# Changing a minibinder against a plasmid stabilization protein

The target was a plasmid stabilization protein from Actinomycetes, possibly a single domain of it: MSRYRVEIDNEAIKQIKKLDRPIRERVLAAIEALADDPRPDGCVKLKPGKLNLYRIRVGAYRIRYEVQDGILLVLVLKAGPPGQVYDDL

The starting binder had 67 residues: SNHFVSFGIEGDEDSPDGILYNVFRYVMSEDLSKEEIRKVFEEAMEKLKDSPEAQRNLRSMFDAMMD

Structure prediction before any mutation:
Amino acid sequence: MSRYRVEIDNEAIKQIKKLDRPIRERVLAAIEALADDPRPDGCVKLKPGKLNLYRIRVGAYRIRYEVQDGILLVLVLKAGPPGQVYDDL
Amino acid sequence: SNHFVSFGIEGDEDSPDGILYNVFRYVMSEDLSKEEIRKVFEEAMEKLKDSPEAQRNLRSMFDAMMD
């Protein structure tokens, strides 16, 4: 059984801290679950193909992350609402 | 860029990763004032005195939360 280390980018920390408490807890729970399964049901692999960038949705919010299987690492990059430029790859 | 807070979400709450995770979750779960957050971080810095890498991660987390 492989468990991934989860690291969170400073920008994602700022975004998560600004969320209202109910959605913040749901976002945190979704991030924690990536340690056990970095590609959960409903995740979307983002382009381009060689980058292991993924997105999951929690309510109206999207969590964008990278997976580095070789070192068992999940790197959470963004946690924001839809429609922001950085969410549109 | 400097964009990583490294923490473990494993069961060893006494490890540096466990301490970082517990601080992260406590601050994210409570509606603490900035002064209260500072006190939590100061206490955690002392607990992490033997791990400079963990202290650097804690400082990065603090800066992001206090922005």

The binder's first helix lay against a helical face of the target. Binder Phe24 and Met28 covered a hydrophobic patch formed by target Ile8, Ile13, Ile16 and Leu28. Salt bridges bordered it, joining binder Arg25 to target Glu25 and Glu32, binder Asp31 to target Arg21 and Arg24, and binder Asp67 to target Lys14.

All structures and outcomes here were computed, not measured. Each design was built from the reference, the best binder so far, and its changes were carried forward only if it did better.

## Design 1: Val5→Arg + Tyr21→Gly + Ile37→Val

Binder Tyr21 hydrogen-bonded to target Glu32, while Val5 grazed target Val6 and Glu7, and Ile37 grazed target Lys17. These changes were predicted to make the binder far inferior to the reference. Gly21 and Val37 made no lasting contact, and binder Arg5 sat against target Arg5. The lost hydrogen bond and the charge repulsion probably both hurt.

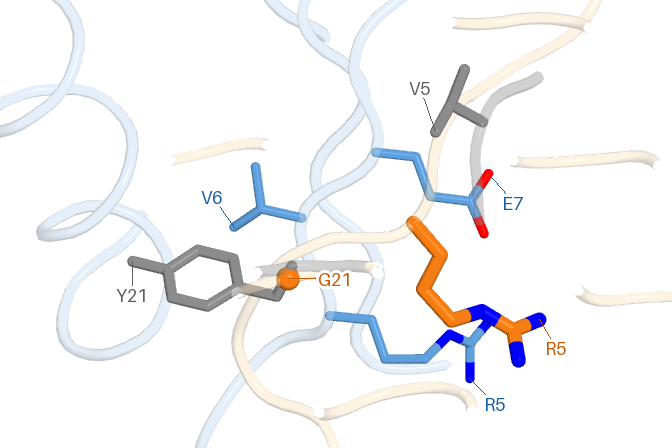
Val5→Arg and Tyr21→Gly with target Arg5, Val6 and Glu7, the old binder overlaid on the new pose (old side chains gray, new orange, target blue). Here and below, any dashes link polar atoms that lie close in one sampled model; some don't hold up in repeat predictions, and the text doesn't count them.

## Design 2: Ser29→Asp + Ala64→Trp + Asp67→Gln

Binder Ser29 hydrogen-bonded to target Arg21 and Glu25, Ala64 rested on target Asn10 and Ile13, and Asp67 paired with target Lys14. With these changes in place, the target was engaged far worse in the model. The salt bridges to target Lys14 and Glu25 vanished, and Trp64 lost target Ile13. Asp29 may have been repelled by the nearby glutamate.

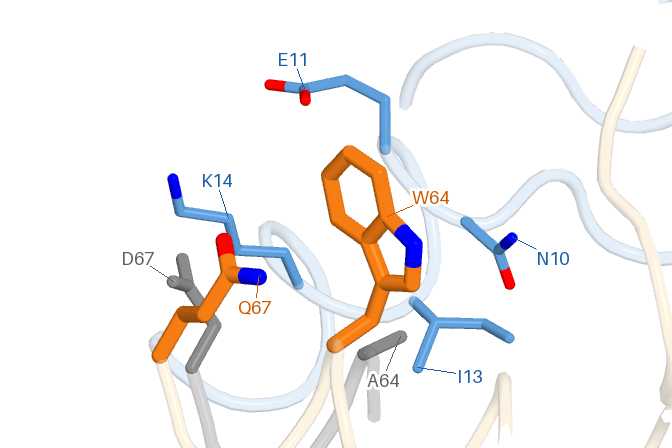
Ala64→Trp and Asp67→Gln with target Asn10, Glu11, Ile13 and Lys14.

## Design 3: Ser6→Ile + Ile9→Gly + Arg56→Lys

Binder Ser6, in the strand, brushed target Arg5 and Glu7; Ile9 brushed target Arg3; Arg56 had no stable partner. Checked in silico, this looked like a downgrade. Ile6 gained a backbone hydrogen bond to target Val6 and packing against target Ile8, while Gly9 lost touch. The contacts did not readily explain the decline.

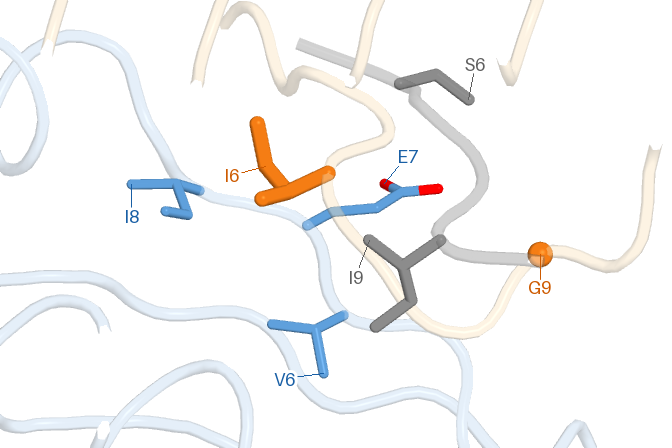
Ser6→Ile and Ile9→Gly with target Val6, Glu7 and Ile8, the old binder overlaid on the new pose.

## Design 4: Asn2→Thr + Val5→Phe

Binder Asn2 lightly touched target Asn10, as Val5 did target Val6 and Glu7. Were the binder to take on both changes, the expected result would be essentially unchanged binding. Phe5 formed a backbone hydrogen bond with target Ile8, but added contacts apparently did not suffice, and the reference stood.

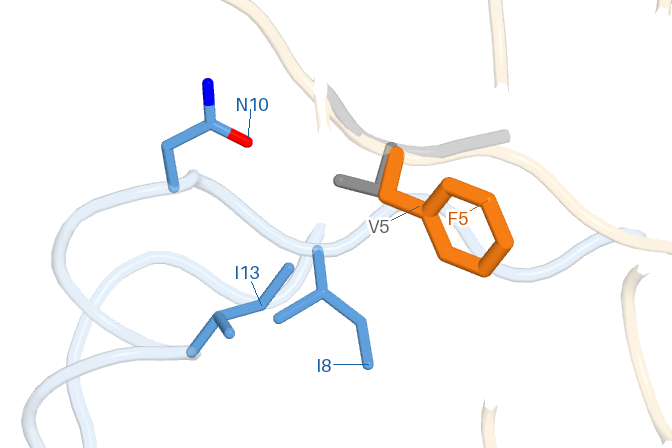
Val5→Phe with target Ile8, Asn10 and Ile13.

## Design 5: Met28→Val + Asp67→Tyr

Binder Met28 lay among target Ile13, Ile16, Lys17 and Leu28, and Asp67 paired with target Lys14. The changes appeared highly detrimental to predicted binding. Val28 packed against target Leu28 alone, and Tyr67 could not form the salt bridge. Valine was probably too short to span the patch.

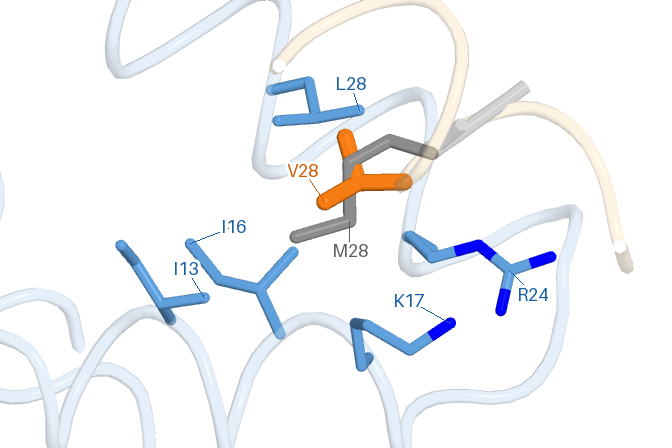
Met28→Val with target Ile13, Ile16, Lys17, Arg24 and Leu28.

## Design 6: Ile9→Thr + Glu13→Pro + Asp67→Gln

Among these binder loop residues, Ile9 skimmed target Arg3, Glu13 had no regular contact, and Asp67 held target Lys14. Calculations indicated that the changes disfavored complex formation. Thr9 and Pro13 offered little contact, and Gln67 still lay against the lysine but without a complementary charge, a plausible cost.

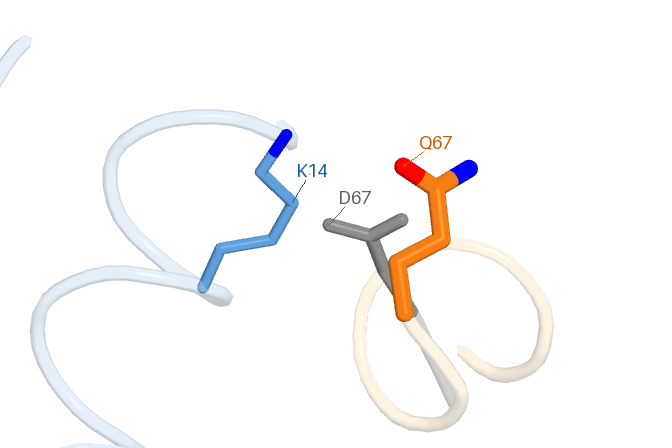
Asp67→Gln with target Lys14.

## Design 7: Tyr21→Phe + Arg25→Met + Asp31→Ser

Binder Tyr21 bonded to target Glu32, Arg25 to target Glu25 and Glu32, and Asp31 to target Arg21 and Arg24. The changes made the modelled binder much inferior to the reference. Phe21 and Met25 retained some packing, but all those polar links disappeared, suggesting that hydrophobic contact could not replace them.

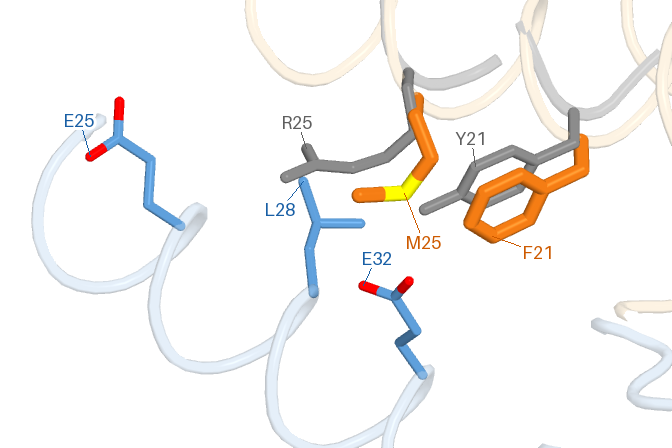
Arg25→Met and Tyr21→Phe with target Glu25, Leu28 and Glu32.

## Design 8: Tyr21→Asn + Ser60→Tyr + Ala64→Trp

Binder Tyr21 held target Glu32; in the third helix, Ser60 grazed target Asn10 and Ala64 rested on target Asn10 and Ile13. With these changes, predicted engagement was far worse. Asn21 and Tyr60 found no stable partner, and Trp64 again missed target Ile13. Asparagine was perhaps too short, and tryptophan too bulky.

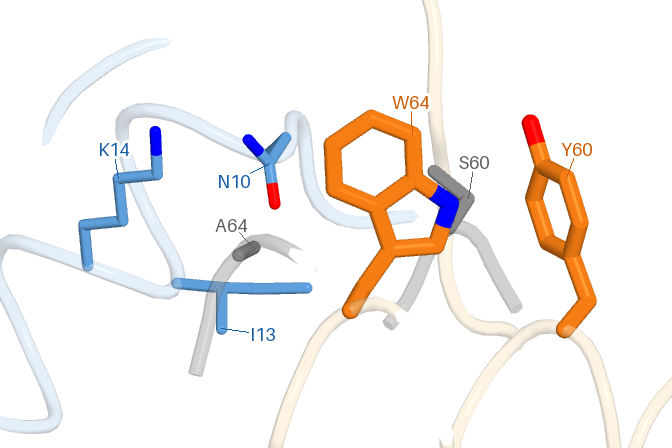
Ala64→Trp and Ser60→Tyr with target Asn10, Ile13 and Lys14.

## Design 9: Phe4→His + Gly8→Gln + Val27→Asp

These binder residues made only glancing contacts: Phe4 with target Glu7 and Ile8, Gly8 with target Arg5, and Val27 with target Lys17. In silico, this looked like a severe downgrade. The binder could not be placed reliably, so contacts offered no explanation.

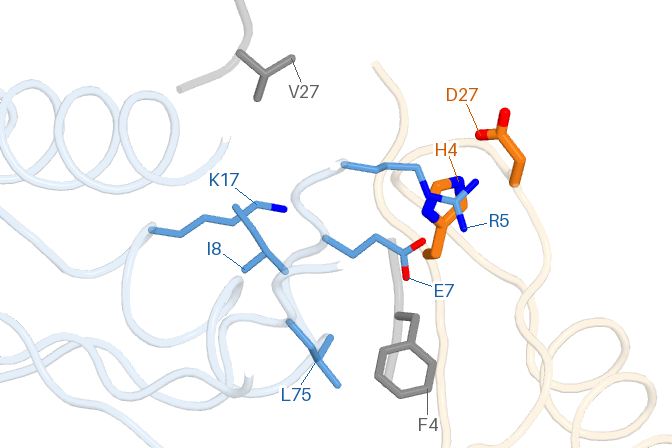
Phe4→His and Val27→Asp with target Arg5, Glu7, Ile8, Lys17 and Leu75.

## Design 10: Gly8→Lys + Glu53→Lys

Binder Gly8 just reached target Arg5, and Glu53 had no lasting contact. Taking on both changes was predicted to improve binding, and this design became the reference. Lys8 lay along target Met1 and Arg5, and both it and binder Ile9 hydrogen-bonded to the backbone of target Ser2. Lys53 stayed unengaged, so the hold on the target's N-terminus was the likelier cause, though neither change was tested alone.

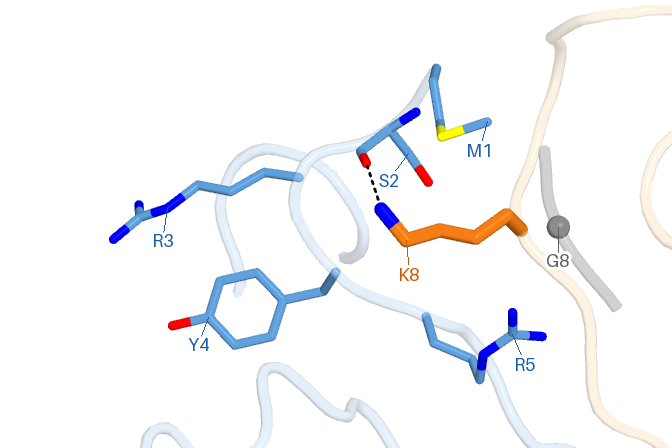
Gly8→Lys with target Met1 through Arg5.

## Design 11: Phe4→Thr + Glu30→Gln + Ser60→Asn

In the new reference, binder Phe4 rested on target Asp9 and Leu75, Glu30 paired with target Arg21, and Ser60 brushed target Asn10. The changes appeared beneficial to computed binding and were carried forward. Thr4 hydrogen-bonded to target Glu7 and fitted along that strand, while Asn60 gained a backbone-mediated hydrogen bond with target Asn10. Together these may have outweighed the salt bridge that Gln30 gave up.

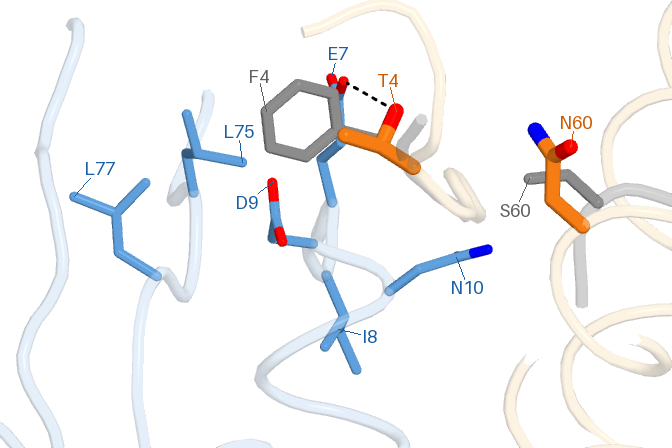
Phe4→Thr and Ser60→Asn with target Glu7 through Asn10, Leu75 and Leu77.

## Design 12: Lys8→Tyr + Gln30→Phe + Asp67→Trp

Binder Lys8 bonded to target Ser2, Gln30 skimmed target Arg21 and Arg24, and Asp67 paired with target Lys14. Calculations indicated that these changes strongly disfavored the complex. Tyr8 preserved the lysine's packing but not its hydrogen bond, and Phe30 and Trp67 made only faint contact. The lost polar links were the likely cost.

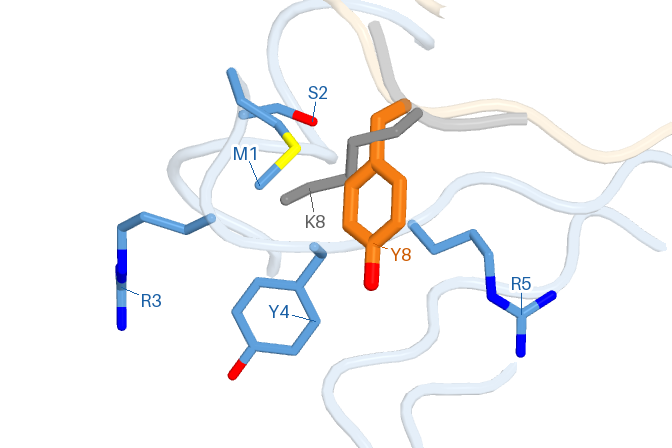
Lys8→Tyr with target Met1 through Arg5.

## Design 13: Thr4→Leu + Lys8→Val + Ser29→Val

Binder Thr4, Lys8 and Ser29 hydrogen-bonded to target Glu7, Ser2 and Glu25, respectively. The changes were predicted to leave the binder far inferior to the reference. The nonpolar replacements still packed but could not make those bonds, and binder Ile9 also released target Ser2. Several parts of the interface probably weakened together.

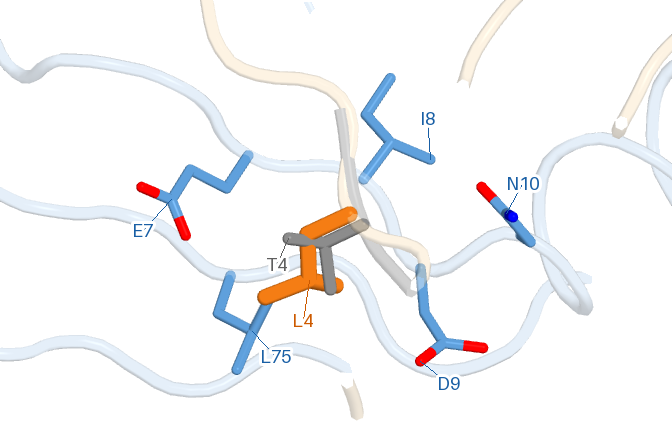
Thr4→Leu with target Glu7 through Asn10 and Leu75.

## Design 14: Thr4→Val + Lys8→Leu

Besides their hydrogen bonds, binder Thr4 covered target Glu7 through Asp9, and Lys8 covered target Met1, Tyr4 and Arg5. With both changed, modelled engagement was worse. Val4 packed only against target Glu7 and Leu8 only against target Arg5, and the bonds to target Ser2 vanished. Valine resembles threonine in shape, hinting that the hydroxyl mattered, although the lysine was lost too.

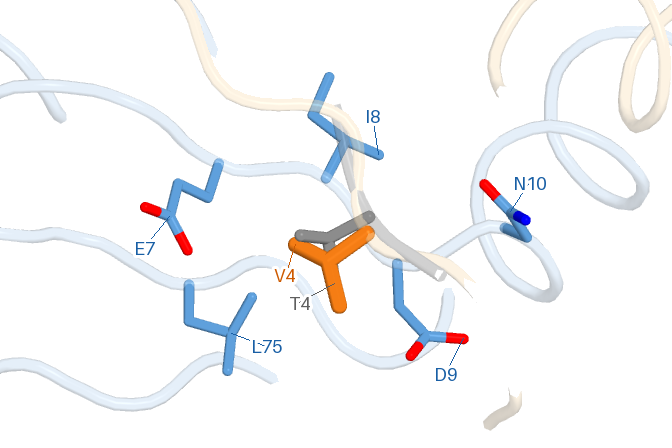
Thr4→Val with target Glu7 through Asn10 and Leu75.

## Design 15: Gly11→Ala + Asp12→Pro + Asp63→Asn

Binder Gly11 grazed target Met1, while Asp12 and Asp63 had no stable partners. Checked in silico, this looked like an upgrade, and it became the reference. Ala11 packed against target Met1, Pro12 brushed it, and Asn63 remained unengaged. Alanine and proline may also have stiffened the loop, though no single change could be credited.

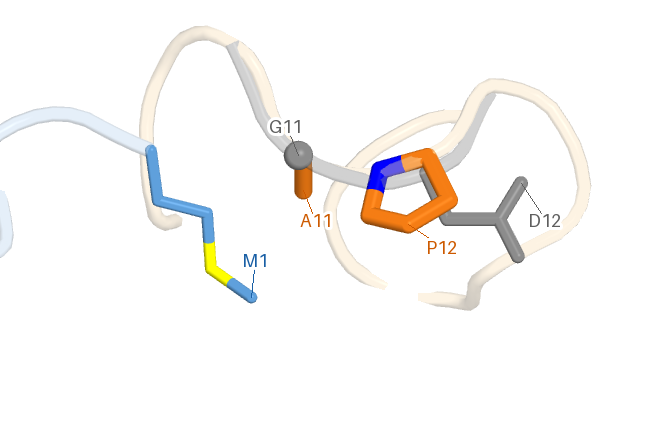
Gly11→Ala and Asp12→Pro with target Met1.

## Design 16: His3→Leu + Met28→Ile

Binder His3 shared a backbone hydrogen bond with target Asn10, and Met28 spanned the hydrophobic patch. Were the binder to adopt these changes, weaker binding would be expected. Leu3 kept the backbone bond, but Ile28 lost target Ile13. As with valine, a branched side chain seemed to lack methionine's reach, even though binder Phe24 and Met65 picked up that contact.

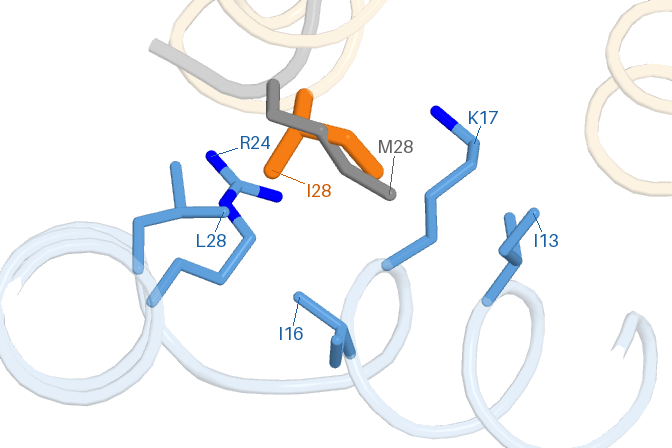
Met28→Ile with target Ile13, Ile16, Lys17, Arg24 and Leu28.

## Design 17: Tyr21→Gln + Arg25→Gln + Ile37→Tyr

Binder Tyr21 bonded to target Glu32, Arg25 bridged target Glu25 and Glu32, and Ile37 skimmed target Lys17. The changes appeared very damaging to predicted binding. Gln21 kept its hydrogen bond and Tyr37 gained one to target Lys17, but Gln25 disengaged. Losing the arginine's salt bridges was the likeliest reason.

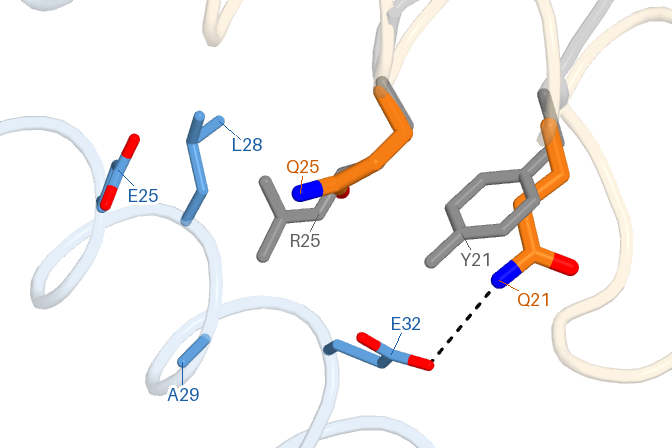
Arg25→Gln and Tyr21→Gln with target Glu25, Leu28, Ala29 and Glu32.

## Design 18: Phe7→Met + Ile9→Lys + Arg25→Tyr

Binder Phe7 paired with the backbone of target Val6, Ile9 contacted target Ser2, Val6 and Glu32, and Arg25 held target Glu25 and Glu32. Calculations indicated that the changes strongly disfavored complex formation. Met7 preserved the pairing, but Lys9 lost its contacts and Tyr25 only brushed target Glu32, probably loosening both loop and helix.

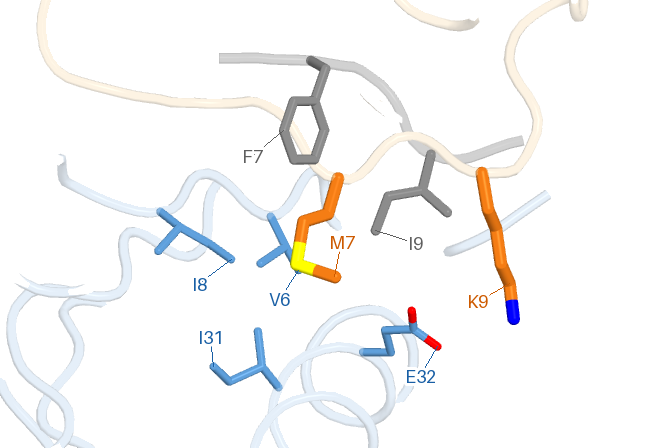
Phe7→Met and Ile9→Lys with target Val6, Ile8, Ile31 and Glu32, the old binder overlaid on the new pose.

## What the target wanted from a binder

Design 15 was the best overall, with a confidently modelled interface and far better predicted binding than the start. It carried Phe4→Thr + Gly8→Lys + Gly11→Ala + Asp12→Pro + Glu30→Gln + Glu53→Lys + Ser60→Asn + Asp63→Asn.

Its sequence was: SNHTVSFKIEAPEDSPDGILYNVFRYVMSQDLSKEEIRKVFEEAMEKLKDSPKAQRNLRNMFNAMMD

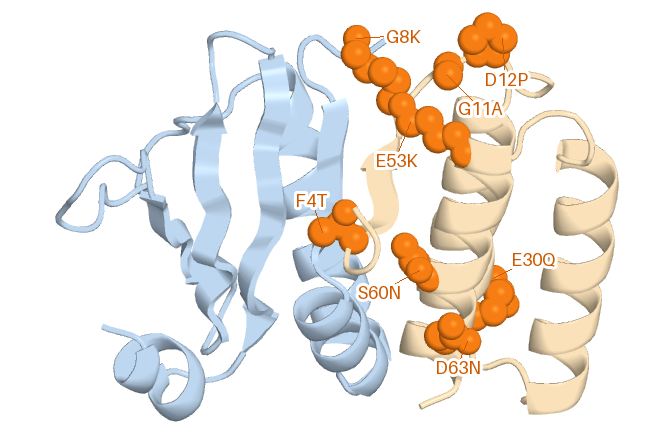
The final complex, with the target pale blue, the binder pale orange and side chains that differ from the start as orange spheres.

The predictions favored a binder whose residues 3, 5, 7 and 9 paired backbone to backbone with the target's N-terminal segment. Along that stretch they favored a small polar threonine at binder position 4, a long hydrogen-bonding lysine at 8, hydrophobic isoleucine at 9, and alanine and proline at 11 and 12 beside target Met1.

On the helical face, they favored keeping binder Phe24, the long Met28 and the small Ala64 over the hydrophobic patch. Binder Tyr21, Arg25 and Ser29 suited the target's glutamates, while binder Asp31 and Asp67 complemented its basic residues.

They disfavored removing those charges, replacing hydrogen-bonding side chains with nonpolar ones, branching at binder position 28 and bulk at 64. Because the changes always came in groups, each single-position preference remained an inference.